Fitting a minibinder to a nuclear transport factor 2 family protein

This site poses a mixed chemical problem. It offers methionines and aromatic rings to cover, a strand edge with backbone groups to pair, and arginines and glutamates that are costly to strip of water. An 89-residue minibinder has to accommodate them all at once.

The target is a nuclear transport factor 2 family protein, possibly a single domain of it: MAELTAQYALGVNQGWEGAAVDINALSDIFAPDAVWQSRMMGVRAAGLEAIVVGVEEGTRATDFAMHSYTNPVIQIDGERAHARWLLFIASRRHAGPPNMVYLEDVIGYVRTESGWRIQSVERRFGMELVEDASSHRNG

The starting binder is: SKKSSKKKAEENSVNLKNINKVKFVLDKGSEIELTIKIEMEGKKSEALKKDSDVLRKASGLTKEQFDKLSDDDKEDVIDIIEEVISYMQ

Every structure and outcome here is a computational prediction, and none comes from an assay. Each variant is built on the baseline, the best design so far, and compared with it.

1. Q: Does S5K+I36A help or harm predicted binding? A: It harms it. Binder position 5, in the first helix, stays clear of the target, and loop position 36 only brushes target M41 and G42 with either side chain. The contacts don't explain the loss, though alanine may support the binder's loop less well.

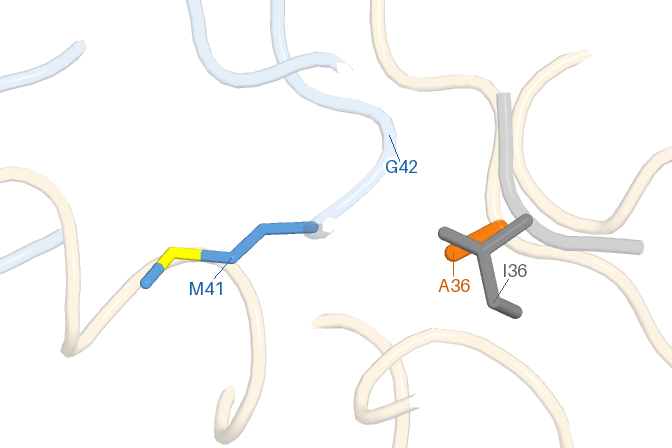
I36A near target M41 and G42, with the old side chain gray, the new one orange and target residues blue. In every panel, a dashed line is a polar contact in that particular model; the text goes by what most predictions agree on, which may be fewer bonds.

2. Q: What is the net effect of I36L+E39D+K44V on predicted binding? A: Essentially none. Leucine keeps the light touch at binder position 36, while the shorter D39 loosens contact with target R44. In the binder's second helix, V44 gives up a salt bridge to target E56, but S45 gains a hydrogen bond to target E57, perhaps compensating. The baseline stays.

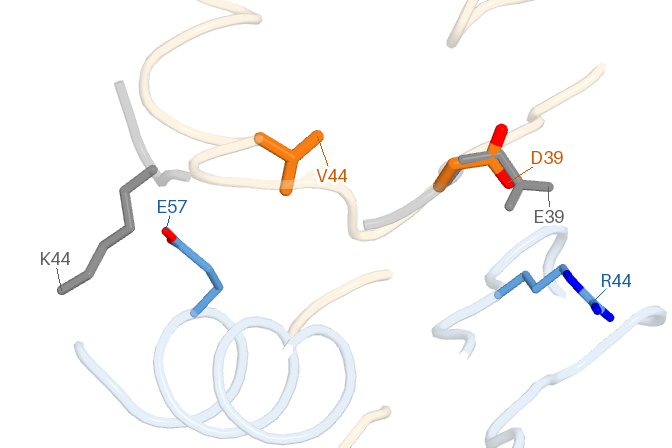
K44V and E39D with target R44 and E57, the old binder laid onto the new pose.

3. Q: With N20Y+I36N+Y87N, is the modelled complex more or less stable? A: Far less stable, and the binder can't be placed reliably. In the baseline, loop residue N20 pairs its backbone with target M40, and Y87, in the last helix, lies against target M41, V101, F125 and E128. Losing that ring is a plausible cause, but the mutations aren't separated.

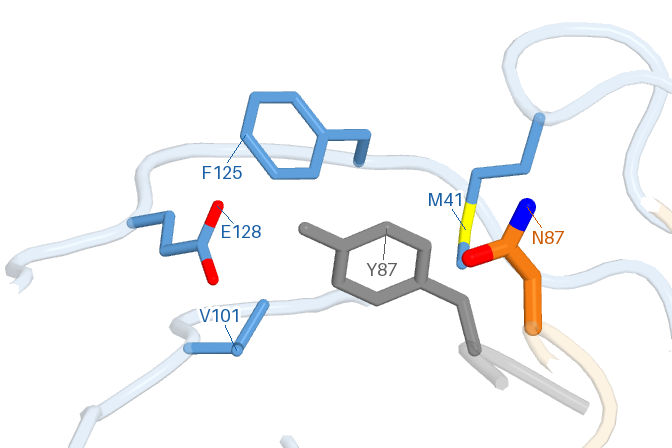
Y87N with target M41, V101, F125 and E128.

4. Q: Should I prioritize I36V+K37M+I85Q? A: No, predicted binding falls. Binder positions 36 and 37 still graze target G42, Q85 rests on target E57 as the isoleucine did, and binder N20 even adds contact with G42. Nothing in these contacts accounts for the drop.

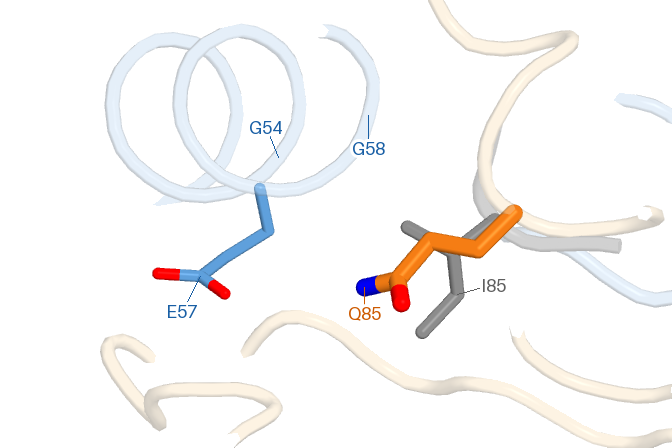
I85Q with target G54, E57 and G58.

5. Q: True or false: with I36E+E39I+K44D, predicted binding is weaker than the baseline's. A: True, much weaker, with no dependable placement of the binder. Binder D44 puts an acid where lysine paired with target E56, I39 removes one beside target R44, and E36 charges a hydrophobic position. Any of these could contribute.

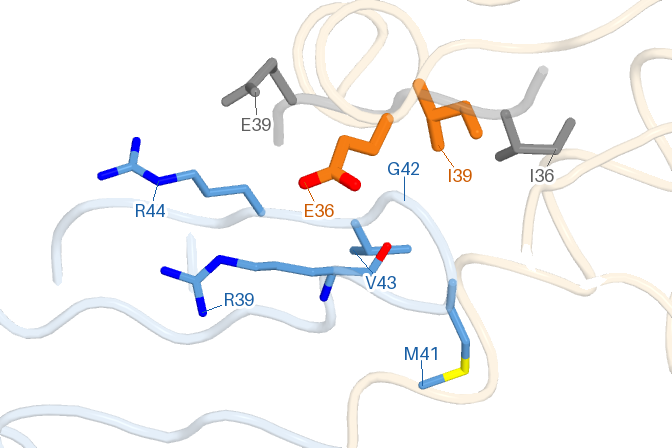
I36E and E39I with target R39, M41, G42, V43 and R44, the variant laid onto the earlier design's pose.

6. Q: Is N20W+K44F+Y87W predicted to help or harm binding? A: To harm it. Binder W20 keeps its backbone bond to target M40, and W87 covers the same target residues as the tyrosine but loses its hydrogen bond to E128. F44 drops the salt bridge to target E56, as binder S45 bonds to E57. Variant 2 tolerated that exchange, so suspicion leans toward the tryptophans.

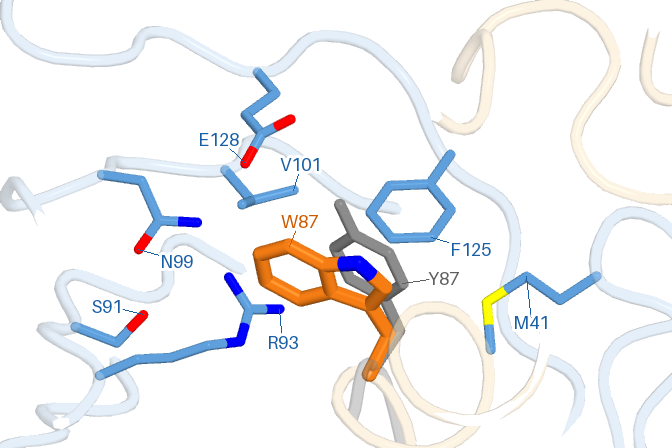
Y87W with target M41, S91, R93, N99, V101, F125 and E128.

7. Q: What does L16P+I19G+V84F do to binding overall? A: It gives a predicted net gain and becomes the baseline. Binder P16 retains contact with target F125 and reaches E128, G19 largely withdraws from target M40 and M41, and F84 sets a ring against M41. Binder S45 bonds to target E57 and S86 meets G58, while Y87 and Q89 lose some contacts. Proline and glycine may reshape the loop, and phenylalanine suits methionine, but the credit can't be divided.

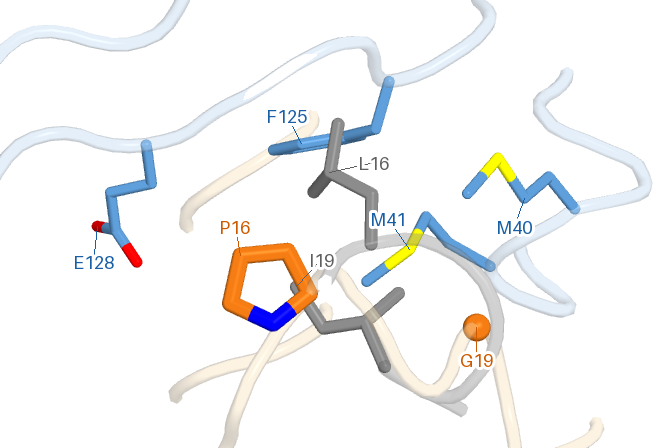
L16P and I19G with target M40, M41, F125 and E128, the old binder laid onto the new pose.

8. Q: Would G19N+N20A+E83T make the complex more or less stable? A: Far less, by prediction, and no trustworthy arrangement emerges. Binder E83 only skimmed target R93, whereas positions 19 and 20 form the loop beside target M40 and M41. Altering both may disturb the backbone pairing there.

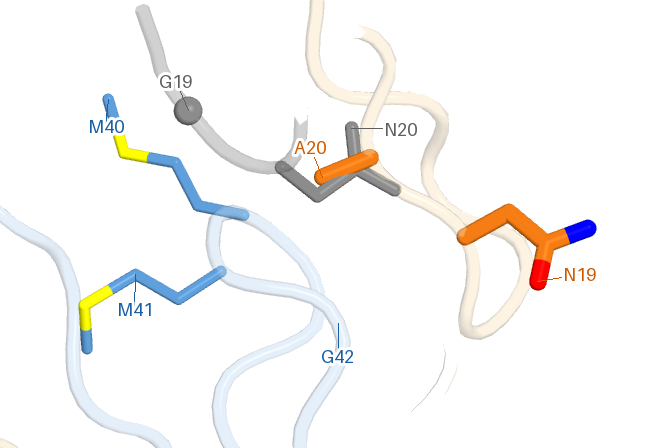
N20A and G19N with target M40, M41 and G42.

9. Q: Is E39L+F84M+I85H worth prioritizing? A: No, predicted binding falls steeply. Binder L39 nearly lets go of target R44, and M84 replaces the ring against target M41. H85 adds a hydrogen bond to the backbone of target G54, and other contacts come and go. Those additions seemingly fail to offset losing the acid, the ring or the isoleucine.

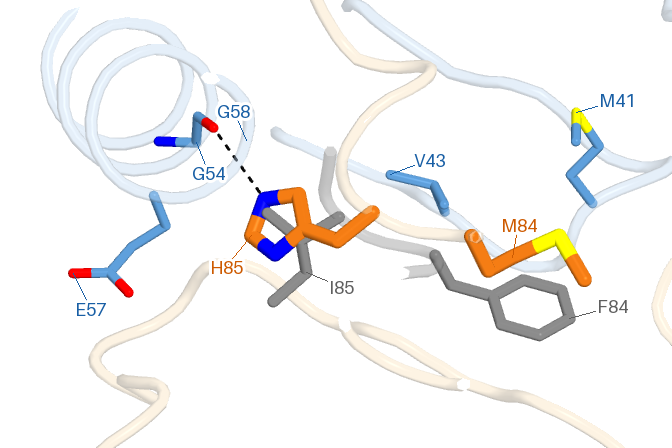
I85H and F84M with target M41, V43, G54, E57 and G58.

10. Q: True or false: N20Q+E41D+S86E is predicted to bind less well than the baseline. A: True, far less well, and the binder shifts position. Its Q20 loses the backbone bond to target M40, and E86 loses serine's hydrogen bond to target R93 and contact with G58. Binder position 41 has no lasting contact either way. Two polar anchors vanish together, which may explain the size of the loss.

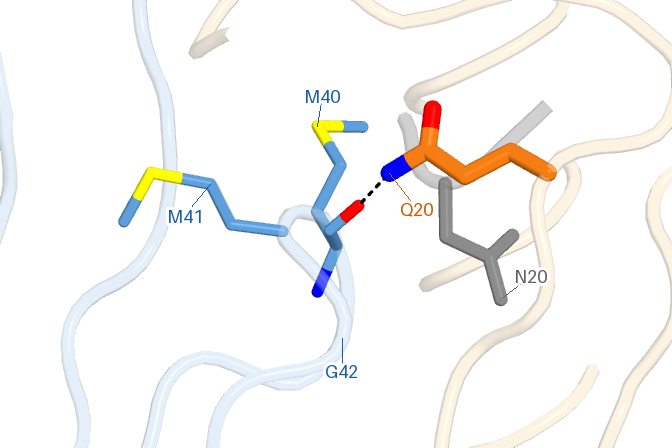
N20Q with target M40, M41 and G42.

11. Q: Does K17A+K44L+A47L help or harm? A: It helps predicted binding, and all three mutations carry forward. Binder A17 settles against target F125, where lysine made no stable contact. Binder Y87 trades F125 for target V101, and S45 loses its bond to target E57. L44 and L47 don't engage the target, so any benefit from them may come through the binder's second helix.

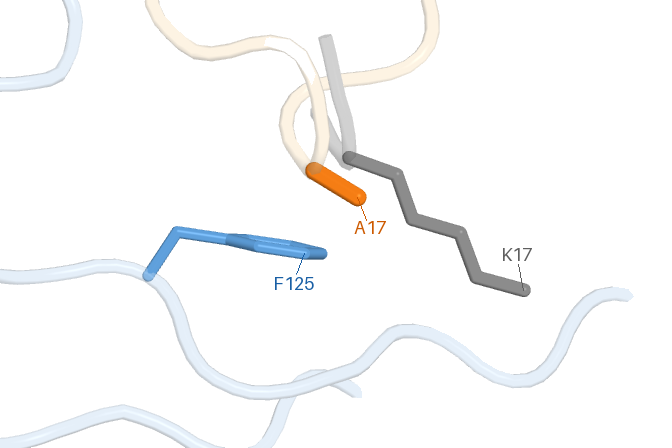
K17A with target F125.

12. Q: What is the net effect of L44Y+F84L+M88F? A: A net loss in predicted binding. Binder Y44 gains a hydrogen bond to target E57, and L84 still meets target M41. In the last helix, F88 keeps target W36 and G54 but exchanges I51 for V43, A45 and V55. Flexible methionine may fit this pocket better, or the ring at 84 may be missed.

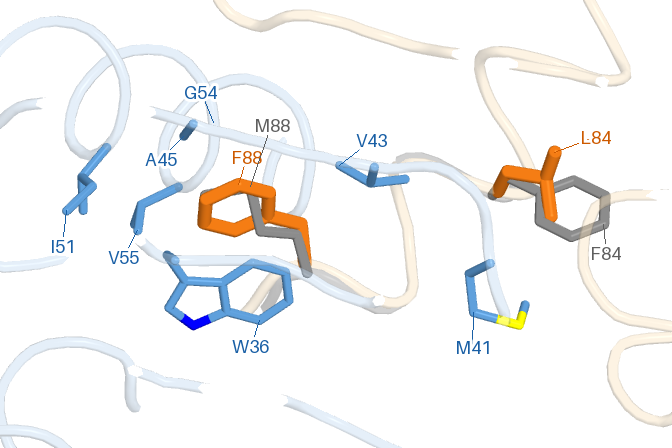
M88F and F84L with target W36, M41, V43, A45, I51, G54 and V55.

13. Q: With I38V+I85A+Q89A, is the complex more or less stable? A: About equally stable in the model, so the baseline stands. Binder V38 keeps both backbone bonds to target G42 and R44, while A85 loses contact with target E57. A89 leaves target I89 for G58, and the backbone bond to target R123 passes to binder M88. Preserved backbone bonds may be why smaller side chains suffice.

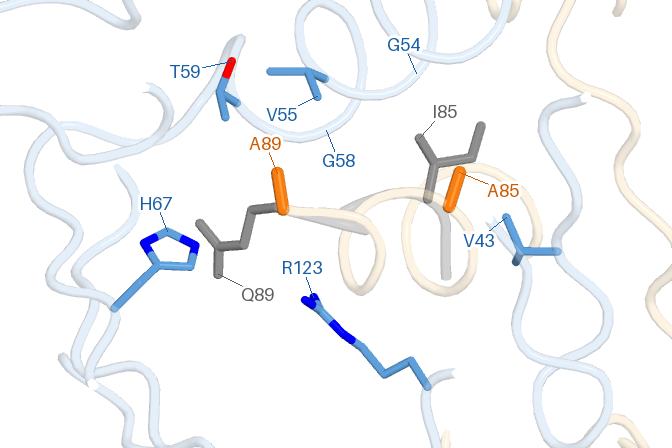
Q89A and I85A with target V43, G54, V55, G58, T59, H67 and R123.

14. Q: Should G19A+N20H+Q89N be a priority? A: No, expected binding drops. Binder A19 presses on target M40 and M41, H20 adds a bond to the M40 backbone, and N89 adds a backbone bond to target H67. However, binder A17, Y87 and M88 lose target F125, V101 and I51, respectively. The new bonds may come at the expense of hydrophobic fit.

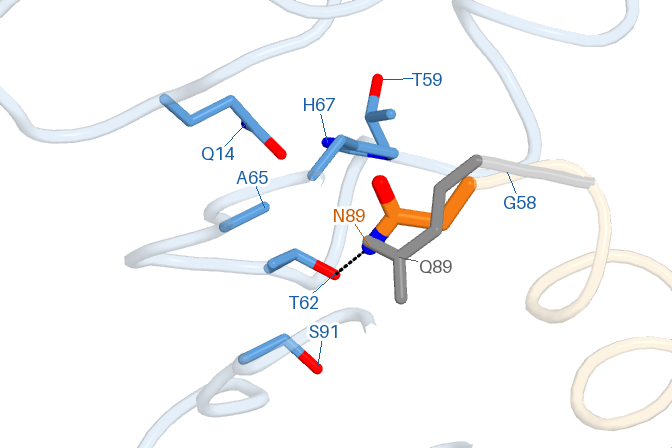
Q89N with target Q14, G58, T59, T62, A65, H67 and S91.

15. Q: True or false: I36R+E39D+E41T weakens predicted binding. A: True, severely, leaving no credible docked arrangement. Binder E39 had a salt bridge with target R44, and E41 only grazed target V53. Since variant 2 tolerated D39 in an earlier baseline, the charge at binder position 36 is a likelier cause, though unproven.

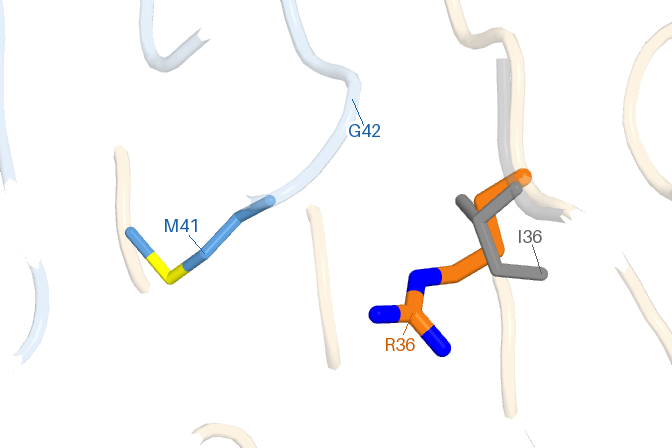
I36R with target M41 and G42.

16. Q: Does E11K+F66V help or harm the binder? A: It helps predicted binding and becomes the baseline. These positions, in the binder's first and fourth helices, have no lasting target contact before or after. The interface doesn't explain the gain, which could reflect the binder's own fold or charge.

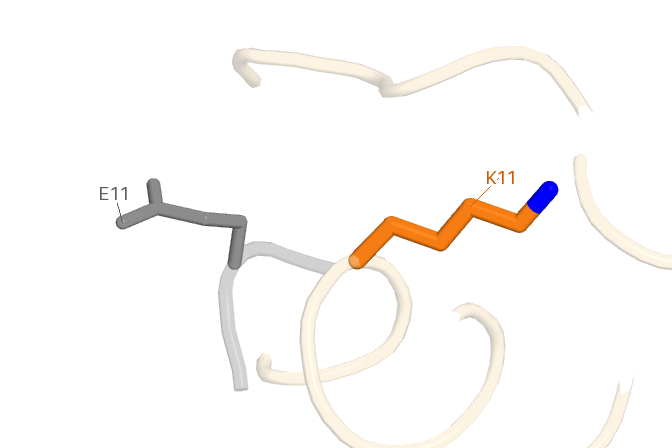
E11K, with no target residue close enough to draw.

The best design is variant 16, carrying E11K+L16P+K17A+I19G+K44L+A47L+F66V+V84F. Its interface is confidently modelled, and its predicted binding is far better than the starting binder's.

Its sequence is: SKKSSKKKAEKNSVNPANGNKVKFVLDKGSEIELTIKIEMEGKLSELLKKDSDVLRKASGLTKEQVDKLSDDDKEDVIDIIEEFISYMQ

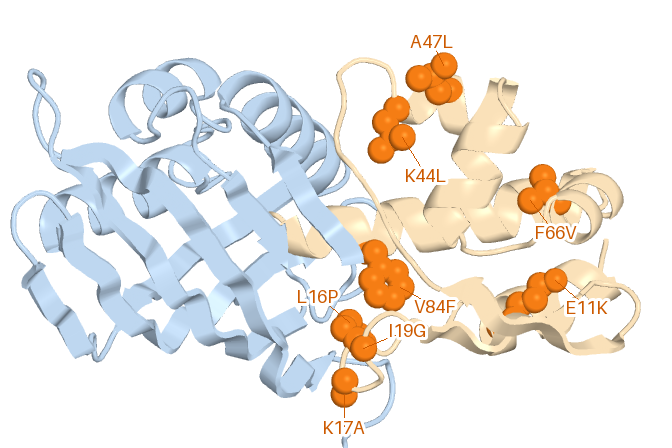
The final complex, with the target pale blue, the binder pale orange and side chains that differ from the start as orange spheres.

What does this target want? The predictions favor backbone pairing, from binder N20 to target M40 and from binder I38 and M40 to target G42 and R44. Around it they favor hydrophobic cover: compact P16 and A17 on target F125, F84 on target M41, and M88 beside target W36 and I51. Binder Y87 supplies both a ring for target M41, V101 and F125 and a hydrogen bond to E128. Polar partners face the target's arginines, with binder E39 at R44, E82 at R60 and a small S86 at R93.

Since mutations always come in groups, the cautions are inferences. The predictions favor keeping G19, N20, F84 and Y87, an acid at 39, and isoleucine or leucine at 36, where small, polar and charged residues appear only in losing variants. Binder positions 38, 85 and 89 tolerate trimming together. Avoid adding bulk or hydrogen bonds for their own sake, because several variants gain contacts while losing predicted affinity.